Designing a nanobody against a TonB C-terminal domain

This site asks a binder to cover greasy side chains while accommodating the charges beside them. A helical stretch presents leucine, methionine and lysine, and nearby loops add an acid, another lysine, a tyrosine and polar backbone. The target is a TonB C-terminal domain-containing protein from Burkholderiales, and the binder is a 113-residue nanobody. All structures and binding outcomes here are computed predictions; none comes from an experiment.

Target sequence: MKKLLLATAILVSSFSAFASEVAPAVDKQTCEKPVYPKSALMNEETGTVVLSVLIGPDGAVVDSKVEKSSGSKALDKATQKIYSSCKFKPGAKDGKPQQAWTKLEYVWSLS

Starting nanobody: QVQLVESGGGLVQPGRSLRLSCAASGYTDDLILMAWYRQAPGKQRELVASIFIRGRTRYADSVKGRFTISRDNGKNTVYLQMNSLKPEDTAVYYCNVQVNQYWGQGTQVTVSS

Here is the predicted structure of the unmutated complex.
Amino acid sequence: MKKLLLATAILVSSFSAFASEVAPAVDKQTCEKPVYPKSALMNEETGTVVLSVLIGPDGAVVDSKVEKSSGSKALDKATQKIYSSCKFKPGAKDGKPQQAWTKLEYVWSLS
Amino acid sequence: QVQLVESGGGLVQPGRSLRLSCAASGYTDDLILMAWYRQAPGKQRELVASIFIRGRTRYADSVKGRFTISRDNGKNTVYLQMNSLKPEDTAVYYCNVQVNQYWGQGTQVTVSS
């Protein structure tokens, strides 16, 4: 066990090699407070929106697209607006910030 | 600025009734959805009942048949009639408007012998 620990205690090789790419992460506390769109609320529209959001190396939102619609254009647009207002930790490759896509999910519920 | 003021909570014995009220002020648009939530100690907050501006209602399964939500649109007020109260109904009850947009401070309901 000592010799195997010494061989694996060259910690540099095993854990550094696998952490080469990190996806962007949202800081949810920086996002605008969600507001249910009036038209969606009047029509009792609900659903889950899945977005792909493109995050620049400075953490700014560069672009977004709807991967899965809620079935409501108003809810989809509101979701894009919320996440465009958020700050993100940028993605990284080999420890260097890079522009990268990340997926986000938002659930609009009346309960 | 919107304010929600709950009233009507208290200590009652099992099987008794309470009526909660929540008056909303300072809102410039129609109050499309009004709701009551509750939170018991150590539990997550849960929807109890909701009512749309045109009268459609929804209820948690645990309160169906015992609780009735209603509203007076002229007074921007929502009510919760709570009949056949059980110890399990003990919680802080919160008024909510527009799906988490505005919250009241809560009113305590305690159902105990």

Numbering runs sequentially along each chain, not by an antibody scheme. Initially, the binder's CDR1 residues D29, I32 and L33 meet the target helix at K38, L41 and M42. CDR2 approaches target E44, and CDR3 reaches target K33 and Y36. Each design is compared with the parent, meaning the best design up to that point, and all mutations are in the binder.

What does I32Y do in CDR1?

Prediction: The design is predicted to bind far more weakly and is dropped. Isoleucine rests against target K38, L41 and M42, whereas the tyrosine variant cannot be placed reliably. The ring may fit this part of the helix poorly.

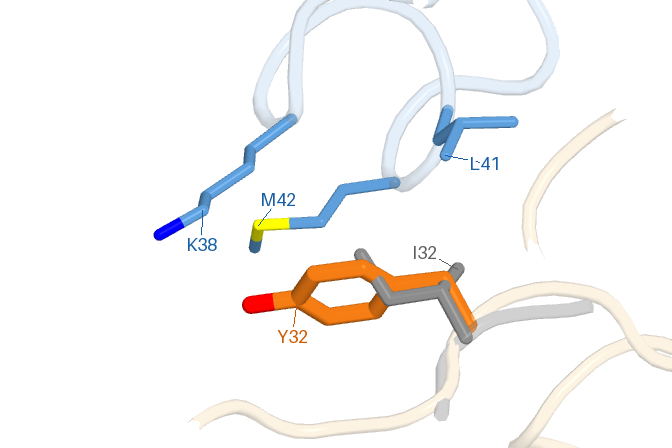
I32Y beside target K38, L41 and M42, with the old side chain gray, the new one orange and target residues blue. Only one of the repeated predictions is pictured each time, with dashes for its possible hydrogen bonds; the text goes by what most predictions agree on, which may be fewer bonds.

How does Q101N, a shortening in CDR3, fare?

Prediction: Predicted affinity is much lower, so the parent stays. The glutamine's backbone hydrogen-bonds to target K33, but asparagine yields no trustworthy complex. Losing one methylene need not break a backbone bond, so the contacts leave this unexplained.

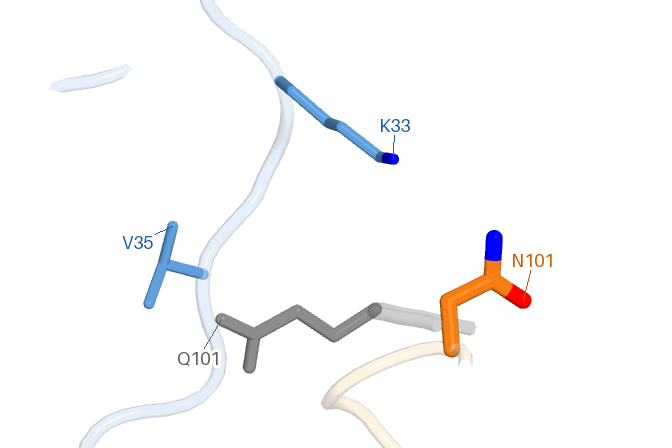
Q101N with target K33 and V35.

What happens when L33R puts a charge in CDR1?

Prediction: The mutation is predicted to improve binding and is carried forward. Leucine touches target L41. Arginine keeps that contact, reaches target L110 and hydrogen-bonds to its backbone. Its hydrocarbon stem and polar tip plausibly suit this junction of helix and loop. Binder I53 also gains contact with target M42, and binder V99 with L41.

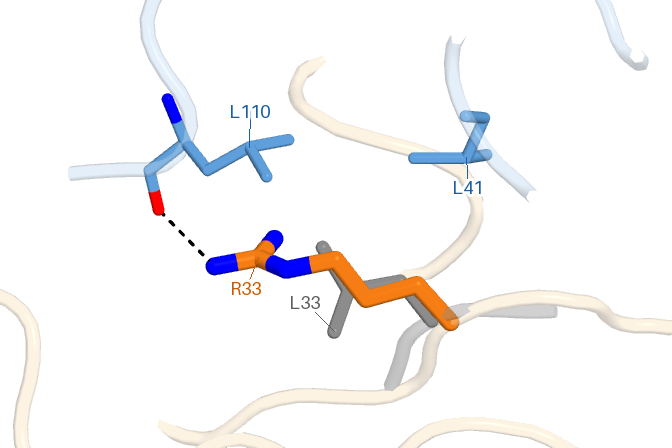
L33R with target L41 and L110.

What follows from Q98D in CDR3?

Prediction: Predicted affinity is about the same, and the mutation is set aside. Glutamine only grazes target L41, while aspartate sits against it and forms a salt bridge with target K38. Binder Y27 also hydrogen-bonds to K38, but binder V99 leaves L41. The cost of stripping water from the charges may offset their attraction.

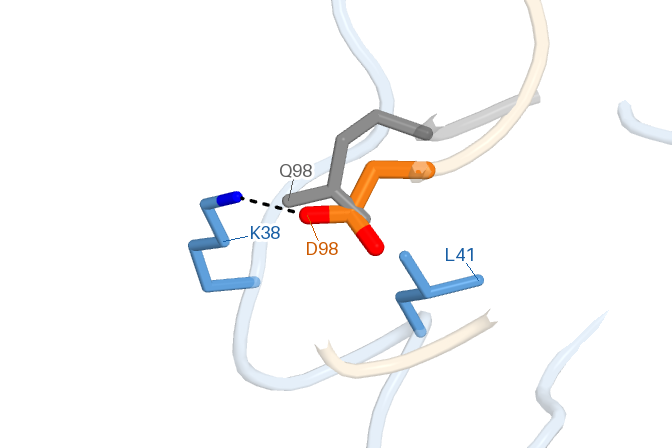
Q98D with target K38 and L41.

How does R33I in CDR1 compare?

Prediction: This design is predicted to bind more weakly, so arginine stays. Isoleucine retains target L41 but loses L110, having no side-chain donor for that backbone. Binder F52 and I53 also lose contact with target L41 and M42, respectively.

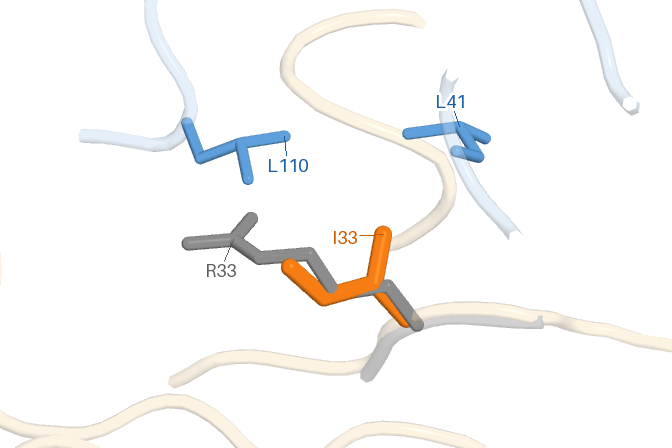
R33I with target L41 and L110.

What comes of pairing R54N in CDR2 with Q98D in CDR3?

Prediction: The pair is predicted to bind more tightly, and both enter the parent. Asparagine settles against target M42, which arginine only brushed, and D98 again meets target K38 and L41. Binder F52 moves from L41 to M42, and binder V99 leaves L41. Binder Y37 and R56 gain hydrogen bonds to the target backbone at L110 and M42, respectively. Since Q98D alone was neutral, the gain probably comes from R54N or from the combination.

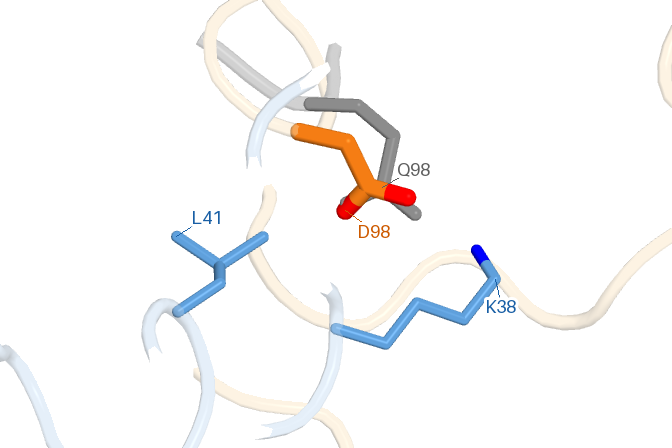
Q98D, one of the paired mutations, with target K38 and L41.

What is the effect of I53P in CDR2?

Prediction: Predicted affinity is lower, and the parent stands. Proline keeps isoleucine's contact with target M42 and adds L41, while binder D29 and L31 gain polar links to target K38. However, binder I32 loses K38, L41 and M42. Proline's constrained backbone may alter how the neighbouring loops sit.

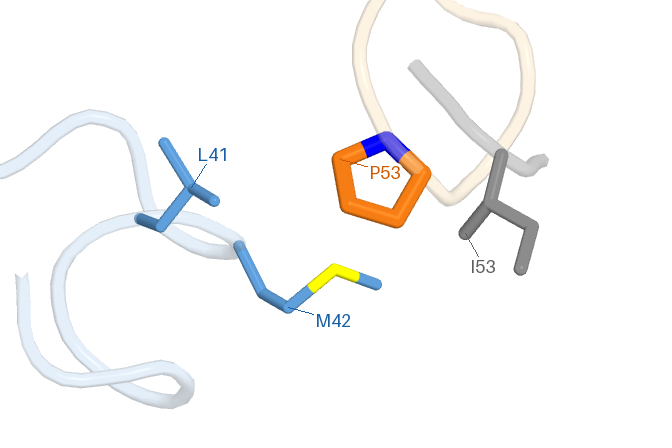
I53P with target L41 and M42.

What does Q101Y do in CDR3?

Prediction: The design is predicted to bind more tightly and becomes the parent. Glutamine here touches target P34, whereas tyrosine lies against target K33. A broad ring may suit the lysine's long hydrocarbon stem. The gain comes even though binder L47 loses target S111.

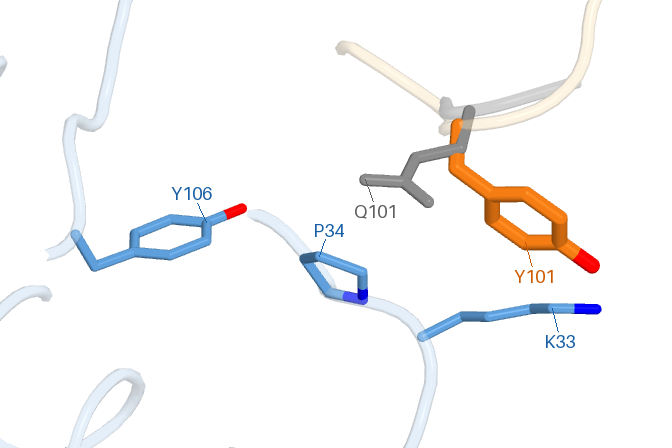
Q101Y with target K33, P34 and Y106.

What happens when R33L restores the starting CDR1 residue?

Prediction: The reversal is predicted to impair binding severely and is discarded. Leucine only skims target L41 and L110, and arginine's hydrogen bond to the L110 backbone disappears. Binder Y37 loses its bond to L110 too, suggesting that arginine helps hold this loop against the framework.

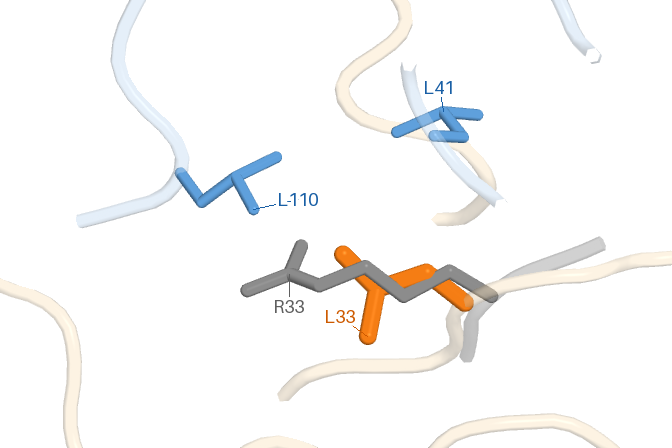
R33L with target L41 and L110.

How does R33I fare in this parent?

Prediction: Predicted affinity is far lower, so R33 remains. No dependable arrangement emerges to replace arginine's contacts with target L41 and L110. As with leucine, a purely hydrophobic side chain appears insufficient.

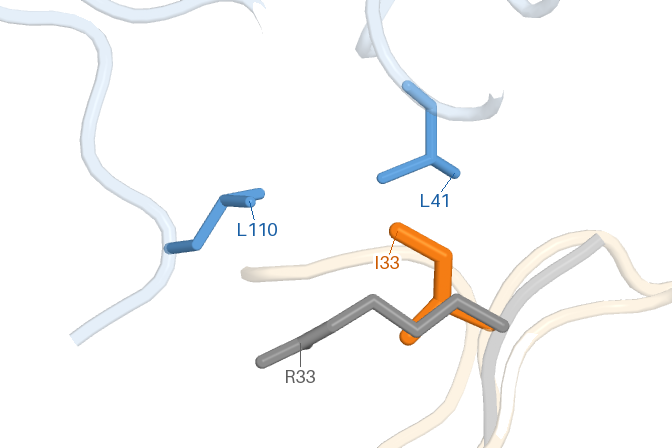
R33I, with the variant laid onto the parent's pose, beside target L41 and L110.

What results from I32Y in CDR1 together with Y101Q in CDR3?

Prediction: The combination is predicted to bind more weakly and is not kept. Tyrosine hydrogen-bonds to target K38 and touches M42 but gives up isoleucine's contact with L41. Glutamine trades the ring's packing against target K33 for a backbone hydrogen bond, and also engages target P34 and V35. Binder D98 loses its salt bridge to K38. Either mutation could contribute, since each residue has fared worse than the one it replaces.

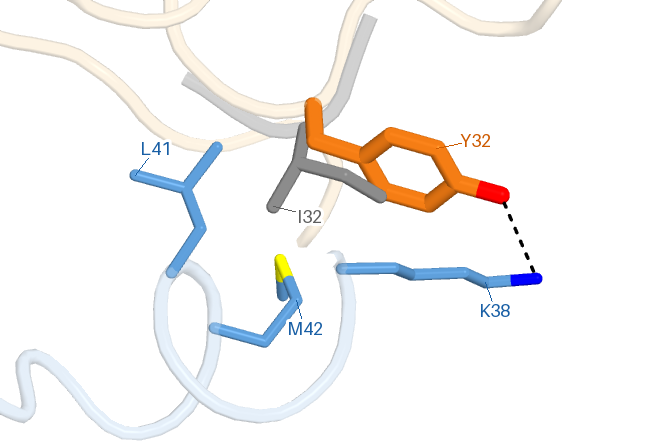
I32Y, one of the paired mutations, with target K38, L41 and M42.

What follows from R56W in CDR2?

Prediction: Predicted affinity falls sharply, and arginine is retained. Arginine forms a salt bridge with target E44 and a hydrogen bond to the backbone of target M42. Tryptophan loses both and hardly reaches M42. This acidic edge seems to need charge and flexible reach more than hydrophobic area.

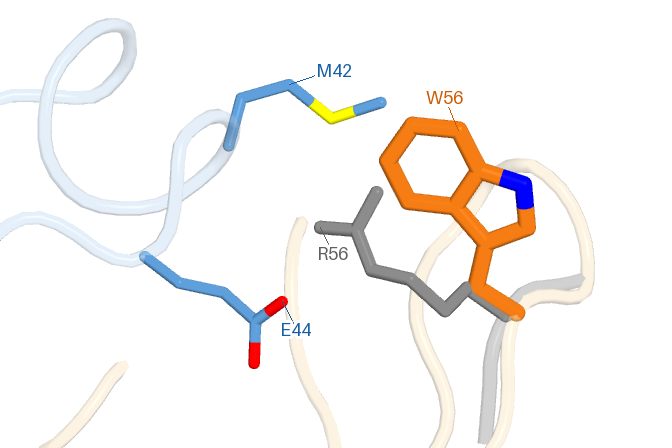
R56W with target M42 and E44.

How do N54D in CDR2 and V99Y in CDR3 fare together?

Prediction: They are predicted to impair binding greatly, and neither is kept. Aspartate still touches target M42. Tyrosine abandons valine's partner, target Y36, for L41 and L110, while binder R33 and Y37 lose their hydrogen bonds to the L110 backbone. The ring may crowd them out, or the added acid may be unwelcome near target E44. Neither mutation is tested alone.

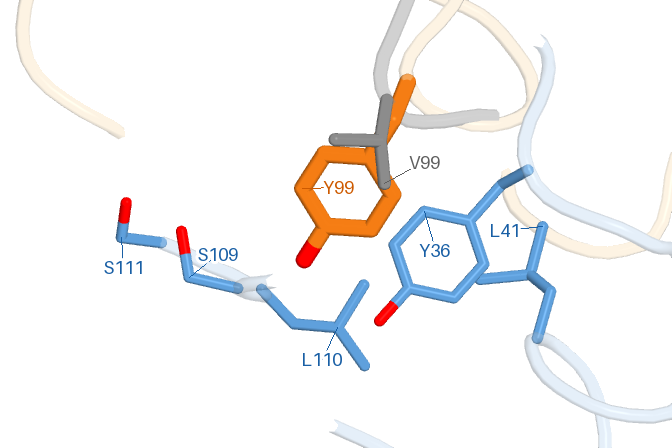
V99Y, one of the paired mutations, with target Y36, L41, S109, L110 and S111.

What does I32L do in CDR1?

Prediction: Predicted binding is essentially unchanged, so the parent stays. Leucine preserves the contacts with target K38, L41 and M42, suggesting that either branching pattern fits. Elsewhere, binder D29 gains a salt bridge to K38 and binder N54 loses M42.

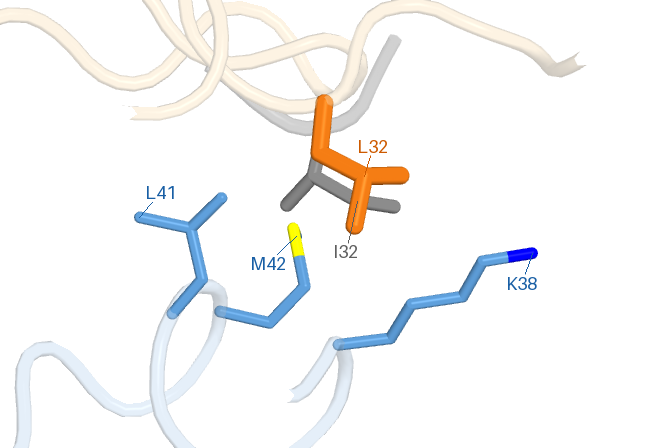
I32L with target K38, L41 and M42.

What comes of I32W in CDR1 with V99F in CDR3?

Prediction: This design is predicted to bind much more weakly and is dropped. The parent's isoleucine meets the target helix and its valine meets target Y36, but the double mutant has no credible placement. Excess bulk is a plausible cause, though it cannot be pinned on either position.

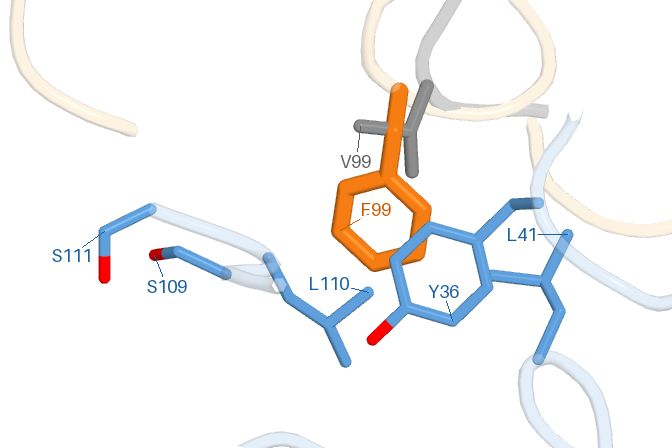
V99F, with the double mutant laid onto the parent's pose, beside target Y36, L41, S109, L110 and S111.

What is the effect of Y101E in CDR3?

Prediction: Predicted affinity is lower, and tyrosine stays. The ring's packing against target K33 gives way to a backbone hydrogen bond and contact with target V35, without a salt bridge. The binder shifts, with its D29 and I32 leaving target K38 and its F52 leaving target M42. An opposite charge nearby apparently does not replace the ring.

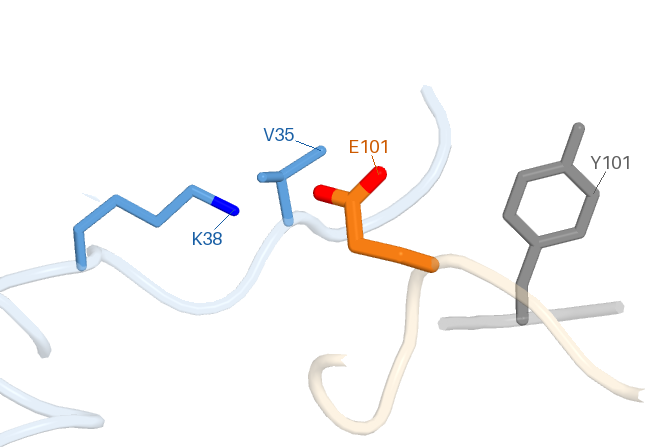
Y101E, with the parent laid onto the new pose, beside target V35 and K38.

How does D30E, a lengthening in CDR1, compare?

Prediction: It leaves predicted affinity about level and is not adopted. The aspartate's backbone hydrogen-bonds to target K38, whereas glutamate is only marginally in contact. That bond seems to contribute little.

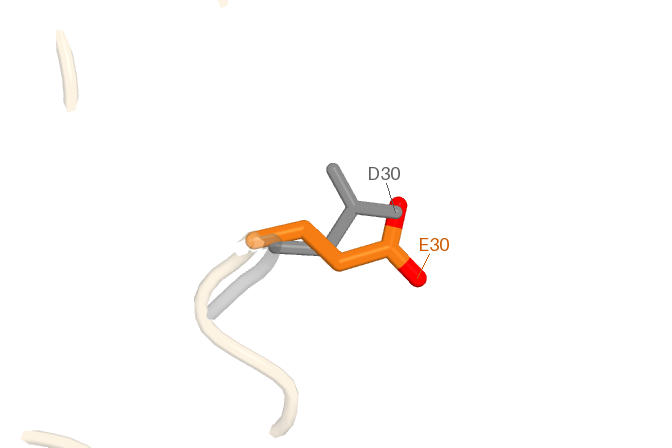
D30E, with no target residue close enough to be drawn.

What happens with I32F in CDR1?

Prediction: The mutation is predicted to impair binding, so isoleucine remains. Phenylalanine touches target K38 and M42 but misses L41, as tyrosine did, and binder D29 loses K38. Since this ring has no hydroxyl, shape is a likelier problem than polarity.

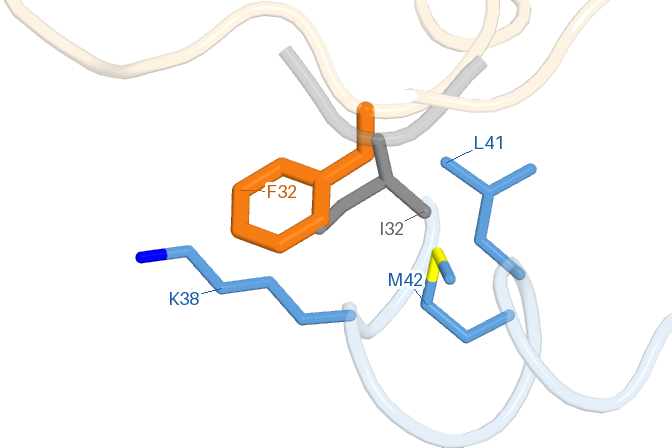
I32F with target K38, L41 and M42.

The best design overall carries L33R, R54N, Q98D and Q101Y. It is predicted to bind far more tightly than the starting nanobody, and its interface is modelled with confidence.

Final nanobody: QVQLVESGGGLVQPGRSLRLSCAASGYTDDLIRMAWYRQAPGKQRELVASIFINGRTRYADSVKGRFTISRDNGKNTVYLQMNSLKPEDTAVYYCNVDVNYYWGQGTQVTVSS

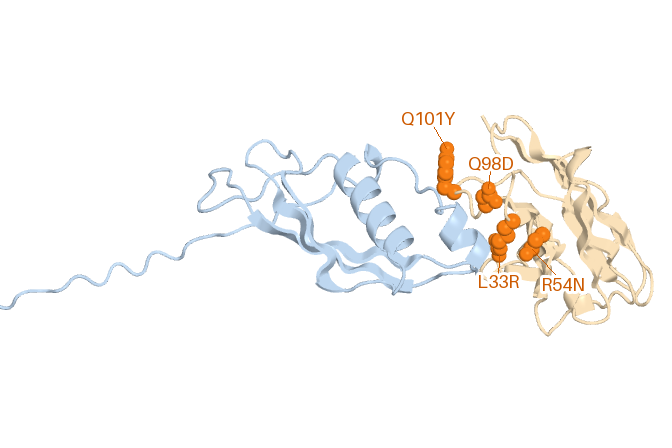
The whole final complex, with the target pale blue, the binder pale orange and side chains that differ from the start as orange spheres.

For this target, the predictions favor a compact hydrophobic centre with polar groups around it. Binder position 32 suits isoleucine or leucine, spanning target K38, L41 and M42. Position 33 favors arginine, which touches L41 and, along with binder Y37, hydrogen-bonds to the target's L110 backbone. Position 56 favors arginine for target E44 and the M42 backbone, with binder R58 also pairing with E44. Tyrosine at binder position 101 is preferred against target K33.

Binder N54 against target M42 and binder D98 against target K38 are favored as a pair. Binder V99 against target Y36 is worth retaining, although its aromatic replacements appear only alongside other mutations. The predictions argue against rings at binder position 32, leucine or isoleucine at 33, proline at 53, tryptophan at 56, and asparagine or glutamate at 101. They also caution against adding a contact at the expense of the fit against the target helix or the hydrogen bonds to target L110.